# Substitutions in a minibinder against a DUF5615 domain-containing protein

The binder covers a surface of short helices, a strand and a loop on its target, a DUF5615 domain-containing protein from Lacipirellulaceae. All structures and binding outcomes here are computed predictions, and none comes from an assay.

Target sequence: MKILLDENVTHDLRHEITGHDCETVAYRGWRGIKNGELLQFAAAEGFDALVTNDTNLPYQQSQRNLPIAVIVLKAPSNDFEDIRPLVPKLLAAPDDLPKCRVTVVA

Starting binder sequence: NKFMPKKDVRAAVINAIKAKRAKSPLARRRYVQEAVHIVAKALMDAGMDDLVEEVAKDLQDNPEQALLKLREQIRKKFDEEALKVFEKTAKELQ

Modelled complex:
């Protein structure tokens, strides 16, 4: 998969996401772009999934209208050591994640 | 300090100057986005990918100062030749 890490997810996580092409919002110059516009930019650039810690995203976006898969990391904090334990569950997700769906990893 | 191709330095400067001259916040944002992406690719190619977040924050949080911020990022992160290309390009485009 081609994975985009949202700006609020620690960028050091990209080193733990093995077996996928992983880019940050910063690398693309997309800091500060709102979720709806960000998803459209990501889809246009061939991303398969957005990884985010924004638990409000499922309530902000119609799941039928999601242009790519969204993976929400539900961790105790944004600290790398609290997020890193979720990476095995993220990597165990099917490579063919359903488009237009939100998947929660906790 | 690491190498940045002359064409990439010039392209980043062009976008930063367009951002400075932009008539709208949306146009300025898009020029800054492109300048950041050019520098980010150069950092990745130079093995300095850990510094991408700093450049993105510095430029995108200060879009009205993008040209000044770009100069300081190039000075800090790349070789003297890249800074010379910056200065020459910026002078030519005033």
């Amino acid at each position: 998969m081609k994975i985009l890490l949202d700006e609020n997810v620690t960028h050091d996580l990209r080193h733990e996401i093995t077996g996928h092409d992983c880019e940050t919002v910063a690398y693309r110059g997309w800091r500060g772009i709102k979720n709806g516009e960000l998803l459209q930019f990501a889809a246009a650039e061939g991303f398969d999934a957005l990884v985010t810690n924004d638990t409000n995203l499922p309530y902000q976006q119609s799941q039928r209208n999601l242009p790519i898969a969204v993976i929400v990391l539900k961790a105790p904090s944004n600290d790398f050591e609290d997020i890193r334990p979720l990476v095995p569950k993220l990597l165990a997700a099917p490579d063919d994640l359903p488009k237009c769906r939100v998947t929660v990893v906790a | 300090n690491k190498f940045m191709p002359k064409k990439d330095v010039r392209a980043a400067v062009i976008n930063a100057i367009k951002a400075k001259r932009a008539k709208s916040p949306l146009a300025r944002r898009r020029y800054v986005q492109e300048a950041v992406h050019i520098v980010a690719k150069a950092l990745m190619d130079a093995g300095m990918d850990d510094l991408v977040e700093e450049v993105a924050k510095d430029l995108q949080d200060n879009p009205e100062q993008a040209l000044l911020k770009l100069r300081e990022q190039i000075r800090k992160k790349f070789d003297e030749e890249a800074l010379k290309v910056f200065e020459k390009t910026a002078k030519e485009l005033q």

The target's Ala26, Tyr27 and Gly29 form the middle of the patch, bordered by His11, Arg14, Thr24, Arg31 and Glu37. The 94-residue binder meets them with its second and third helices. Each trial alters the current lead, initially the starting design, and substituted residues always belong to the binder.

1. If only gains are worth keeping, does a variant with glutamate in place of Ala40, aspartate in place of Lys41 and Glu53, and methionine in place of Gln60 qualify? It doesn't; predicted binding falls sharply, with no reliable pose. Ala40 and Lys41 rest against the target's Tyr27, where acids may be unwelcome. Methionine also lacks the amide with which Gln60 can hydrogen-bond to the target's backbone at Gly29 and Arg31.

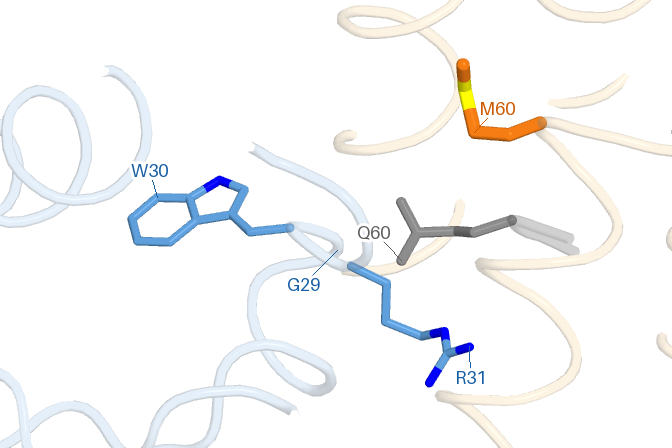
Methionine in place of Gln60, overlaid on the earlier pose near target Gly29, Trp30 and Arg31, with the old side chain gray, the new one orange and target residues blue. These views use one predicted model apiece and draw its polar contacts as dashes; a bond that most other predictions lack is treated as absent in the text.

2. Is it true that leucine in place of Asp49 and serine in place of Glu53 would impair recognition? True, predicted recognition suffers badly, and the binder cannot be placed with confidence. In the third helix, Asp49 forms a salt bridge with the target's Arg14, while Glu53 touches its His11 and hydrogen-bonds to Thr24. Removing both acids plausibly unfastens this edge.

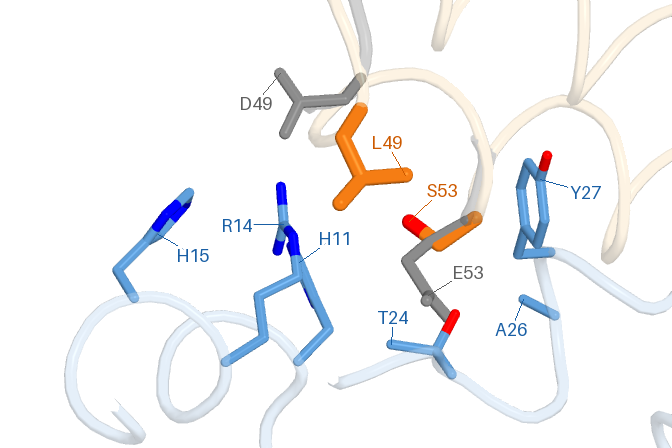
Leucine 49 and serine 53, overlaid on the earlier pose near target His11, Arg14 and Thr24.

3. Would tyrosine in place of Val36 and Asp61, with glutamate in place of Ala40 and Asp50, make binding worse or better? Much worse in the model, which settles on no pose. Val36 and Ala40 sit against the target's Gly29 and Tyr27, so larger side chains may not fit. Tyrosine also cannot keep Asp61's salt bridge to the target's Arg31. Asp50 has only a marginal contact to lose.

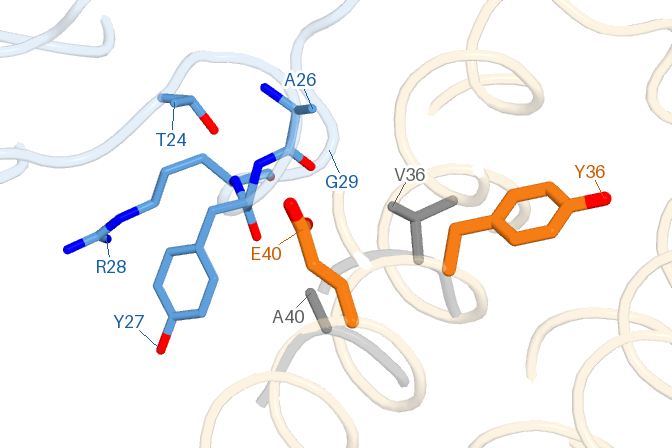
Glutamate 40 and tyrosine 36, overlaid on the earlier pose near target Tyr27 and Gly29.

4. Should we worry about tyrosine in place of Arg30, asparagine in place of Gln33, glutamate in place of Asp49 and isoleucine in place of Glu53? Yes, binding is predicted to worsen greatly, leaving the pose uncertain. Arg30 only grazes the target, but Gln33 lies against its Gly29. Isoleucine cannot reproduce Glu53's hydrogen bond, and glutamate at 49, though still acidic, may meet the target's Arg14 differently.

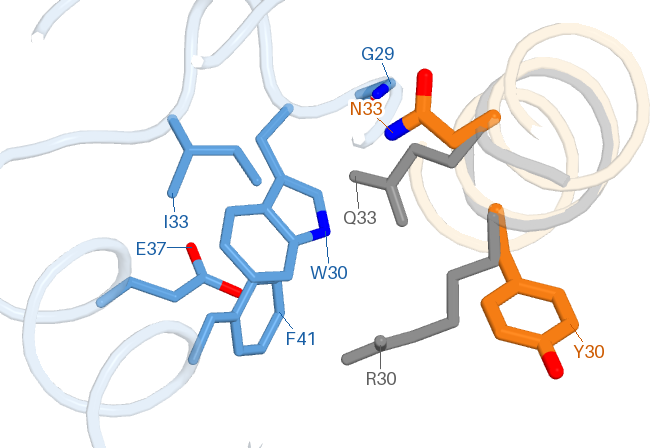
Asparagine 33 and tyrosine 30, overlaid on the earlier pose near target Gly29, Glu37 and Phe41.

5. With threonine in place of Val36, leucine in place of Ala40, glutamate in place of Asp58 and isoleucine in place of Val85, would the binder hold on more firmly? No, far less firmly by prediction, and without a dependable pose. Asp58 and Val85 have no steady target contact, which points toward the second helix. There threonine brings a hydroxyl to a nonpolar contact with the target's Gly29, and leucine may crowd its Tyr27.

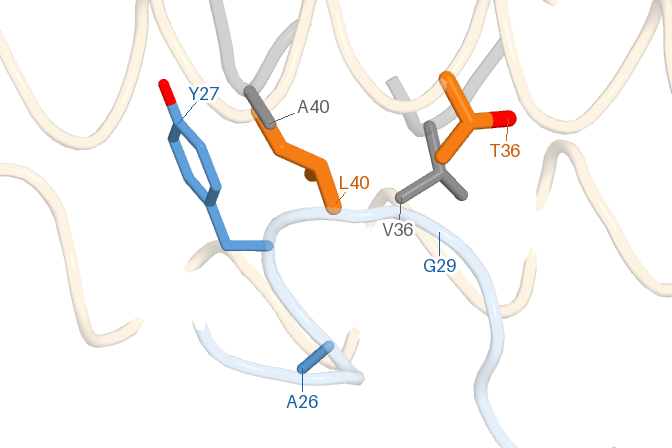
Leucine 40 and threonine 36 with target Ala26, Tyr27 and Gly29.

6. Is a variant with serine in place of Gln33 and Val52, glutamine in place of Asp49 and tyrosine in place of Lys57 going to bind worse? Yes, much worse in the prediction, with no convincing placement. Serine offers less nonpolar surface than Val52 presents to the target's Ala26 and Tyr27, and glutamine lacks the charge to pair with its Arg14. Contacts with the target's Gly29 and Arg31 are altered too, so the cause is unresolved.

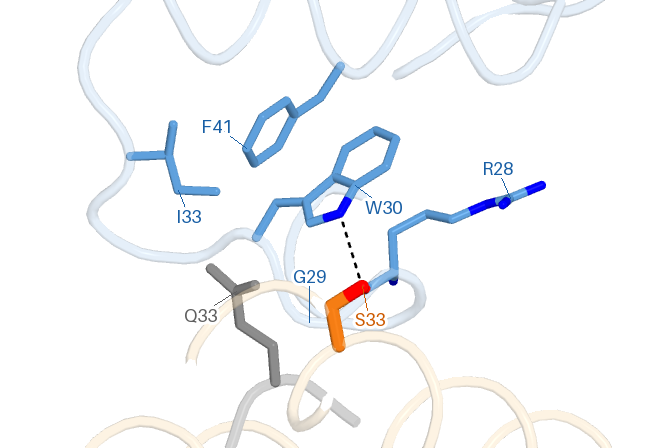
Serine in place of Gln33 near target Gly29, Trp30 and Ile33.

7. Does a variant with asparagine in place of Gln33, isoleucine in place of Lys41, tyrosine in place of Lys57 and phenylalanine in place of Gln60 qualify as a gain? It doesn't; computed binding drops steeply and no pose is trustworthy. The lysines lie against the target's Tyr27 and Arg31, and stiffer replacements may fit less easily. Phenylalanine also forfeits Gln60's side-chain hydrogen bonding.

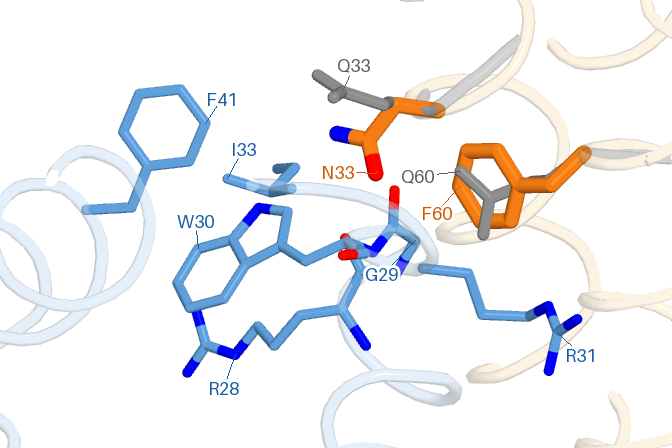
Asparagine 33 and phenylalanine 60, overlaid on the earlier pose near target Gly29, Trp30 and Arg31.

8. Is it true that tryptophan in place of Met44 and glutamate in place of Asp45 would impair recognition? Not true; predicted recognition improves, and this becomes the current lead. Met44, in the second helix, touches only the target's Tyr27. Tryptophan keeps that contact and also reaches the target's Arg14 and Glu23, its broad ring being well suited to lying against aromatic and long charged side chains. Position 45 makes no steady contact before or after, so tryptophan is the likelier cause, although it is not tested alone.

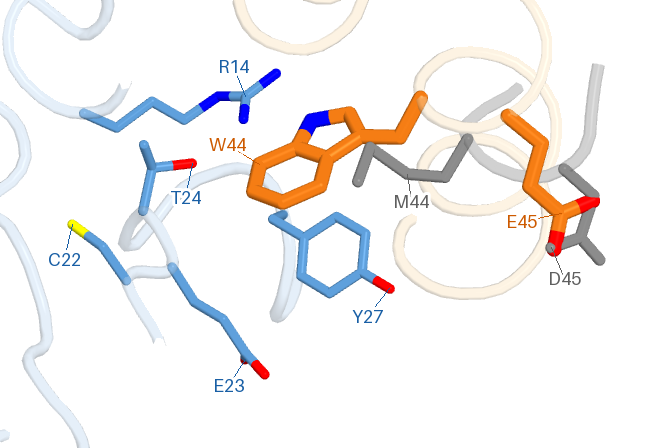
Tryptophan 44 and glutamate 45 with target Arg14, Glu23 and Tyr27.

9. Would glutamine in place of Asn1, alanine in place of Leu51, asparagine in place of Lys77 and threonine in place of Val85 make binding worse or better? Better, the model predicts, and all four join the current lead. None steadily touches the target before or after, so direct contacts do not explain the gain. Elsewhere, the binder's Trp44 now reaches the target's Thr24, Asp50 hydrogen-bonds to its His11, and Glu53 regains its bond to Thr24. The positive charge of Lys57 also no longer sits close to the target's Arg31. The binder may be seated a little differently.

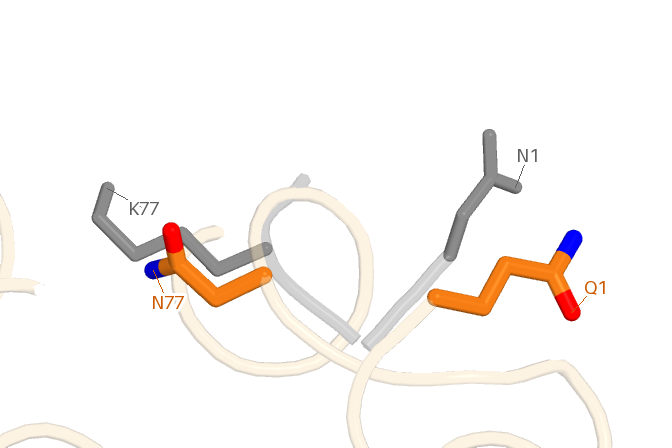
Glutamine 1 and asparagine 77, with no target residue near enough to be drawn.

10. Should we worry about glutamine in place of His37 and Ala56, tyrosine in place of Ala40 and methionine in place of Val52? Yes, predicted binding deteriorates severely and the pose becomes unreliable. His37 hydrogen-bonds to the backbone of the target's Tyr27 and leans on that residue and Arg28. The other three are small side chains against the target's Ala26 or Tyr27, and enlarging them together could push the helices away.

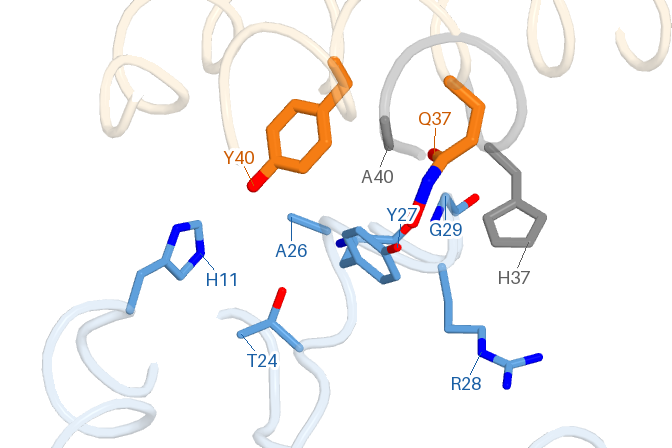
Glutamine 37 and tyrosine 40 with target Ala26, Tyr27 and Arg28.

11. With lysine in place of Gln33 and arginine in place of Glu53, would the binder hold on more firmly? No, its predicted hold is far weaker, with no clear pose. Both substitutions add positive charge facing a patch rich in arginine. Repulsion is a possible cause, as is disruption of the old contacts with the target's Gly29, His11 and Thr24.

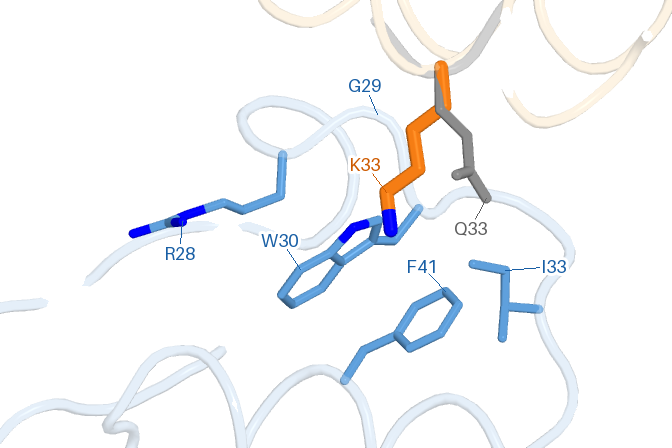
Lysine in place of Gln33, overlaid on the earlier pose near target Arg28, Gly29 and Trp30.

12. Is a variant with tyrosine in place of Lys41, histidine in place of Asp49, tryptophan in place of Val52 and leucine in place of Ala56 going to bind worse? Yes, far worse as modelled, and its placement is uncertain. Added bulk probably crowds the target's Ala26 and Tyr27. Histidine also removes the acid that pairs with the target's Arg14 and, in the current lead, hydrogen-bonds to its His15.

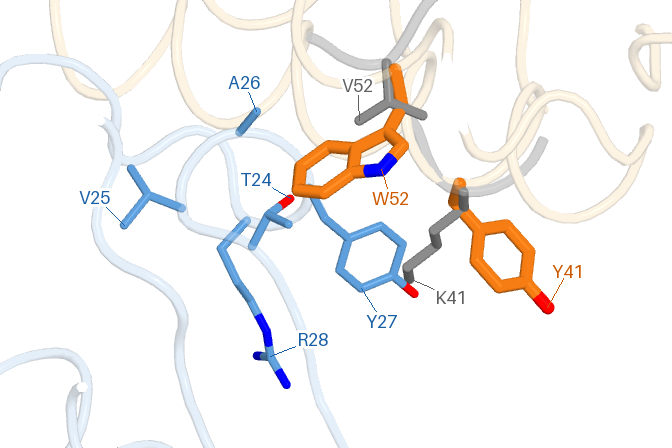
Tryptophan 52 and tyrosine 41, overlaid on the earlier pose near target Ala26 and Tyr27.

13. Does a variant with leucine in place of Gln33, tryptophan in place of Val52, isoleucine in place of Gln60 and tyrosine in place of Asp61 earn its keep? It doesn't; predicted binding plunges and no credible pose emerges. Gln60 and Asp61 hold the target's loop at Gly29 and Arg31 through hydrogen bonds and a salt bridge, which the replacements are unlikely to match. Tryptophan may again be too large at 52.

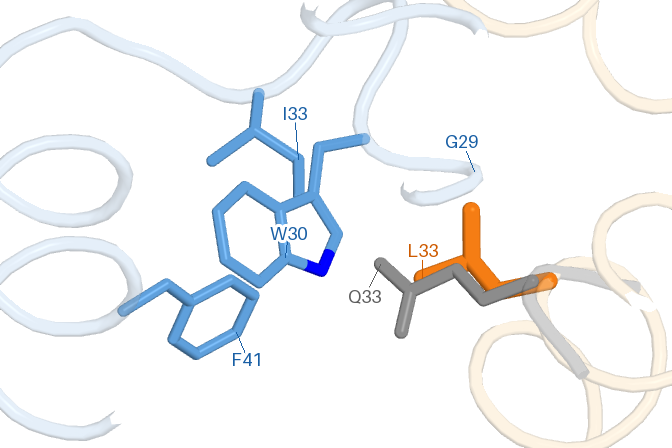
Leucine in place of Gln33, overlaid on the earlier pose near target Gly29, Trp30 and Ile33.

14. Is it true that alanine in place of Arg29, methionine in place of Ala40, phenylalanine in place of Trp44 and threonine in place of Val52 would impair recognition? True, the predicted loss is large, with no settled pose. Alanine abolishes Arg29's salt bridge to the target's Glu37, and phenylalanine offers less surface than tryptophan. Added bulk at 40 or polarity at 52 could also disturb the fit around the target's Tyr27.

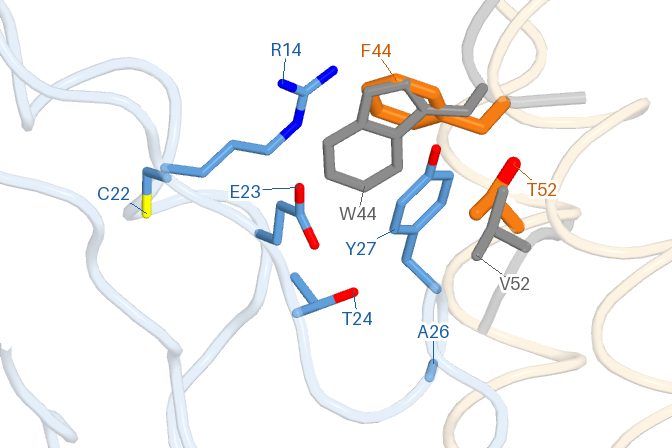
Phenylalanine 44 and threonine 52, overlaid on the earlier pose near target Arg14, Ala26 and Tyr27.

15. Would alanine in place of Leu26 and aspartate in place of Glu53 make binding worse or better? Neither; predicted binding is about level, so the current lead stays. Position 26 has no steady target contact either way. The shorter acid at 53 loses the bond to the target's Thr24 and only brushes its His11 and Ala26. Perhaps in compensation, the binder's Asp49 gains contact with His11, and Asp50 no longer sits close to the target's similarly charged Asp12. This suggests that trial 1's trouble lies mainly in its other substitutions.

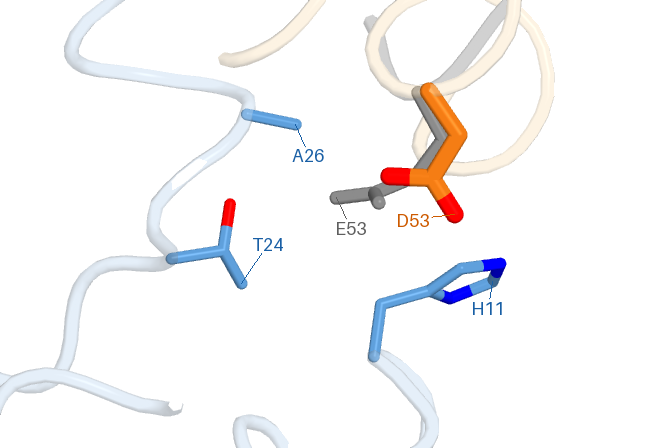
Aspartate in place of Glu53 with target His11, Thr24 and Ala26.

16. Should we worry about aspartate in place of Gln33, arginine in place of His37 and Lys57, and glycine in place of Ala56? Yes, binding is predicted to be much poorer, with no reliable pose. The old residues touch the target from Ala26 to Arg31. The new arginines may be repelled by its Arg28 and Arg31, while glycine removes the methyl resting on Ala26 and can loosen a helix.

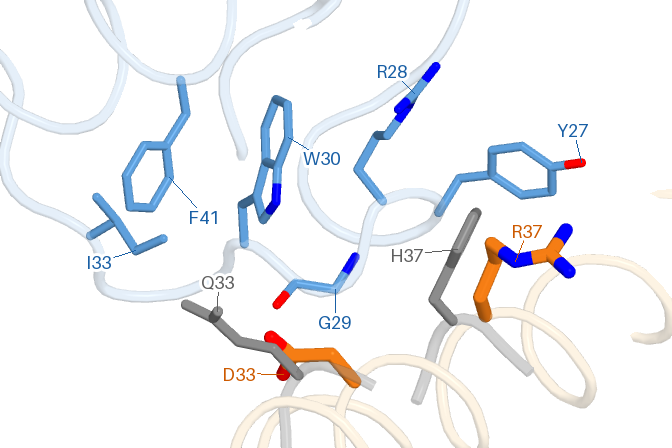
Aspartate 33 and arginine 37 with target Tyr27, Arg28 and Gly29.

The best design is the one from trial 9, which carries its own substitutions and those of trial 8. It is predicted to bind far better than the starting design, with a confidently modelled interface.

Final binder sequence: QKFMPKKDVRAAVINAIKAKRAKSPLARRRYVQEAVHIVAKALWEAGMDDAVEEVAKDLQDNPEQALLKLREQIRKNFDEEALKTFEKTAKELQ

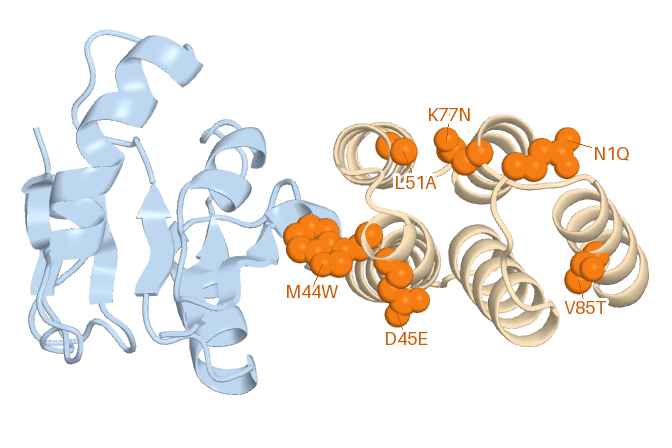
The final complex, with the target pale blue, the binder pale orange and side chains that differ from the start as orange spheres.

The predictions favor a close fit around the target's Ala26, Tyr27 and Gly29, with compact nonpolar binder residues at 36, 40, 52 and 56, and Gln33 and Lys41 alongside. The favored place for bulk is 44, where tryptophan spreads from the target's Tyr27 toward Arg14. His37 and Gln60 supply hydrogen bonds to the target's backbone, while Asp49, Asp61 and Arg29 pair with its Arg14, Arg31 and Glu37. At 53, either acid appears acceptable.

The predictions disfavor combinations that crowd the center or make it more polar, remove those polar partners, or add positive charge near the target's arginines. Since every trial combines substitutions, these preferences are inferences rather than rules established for single positions.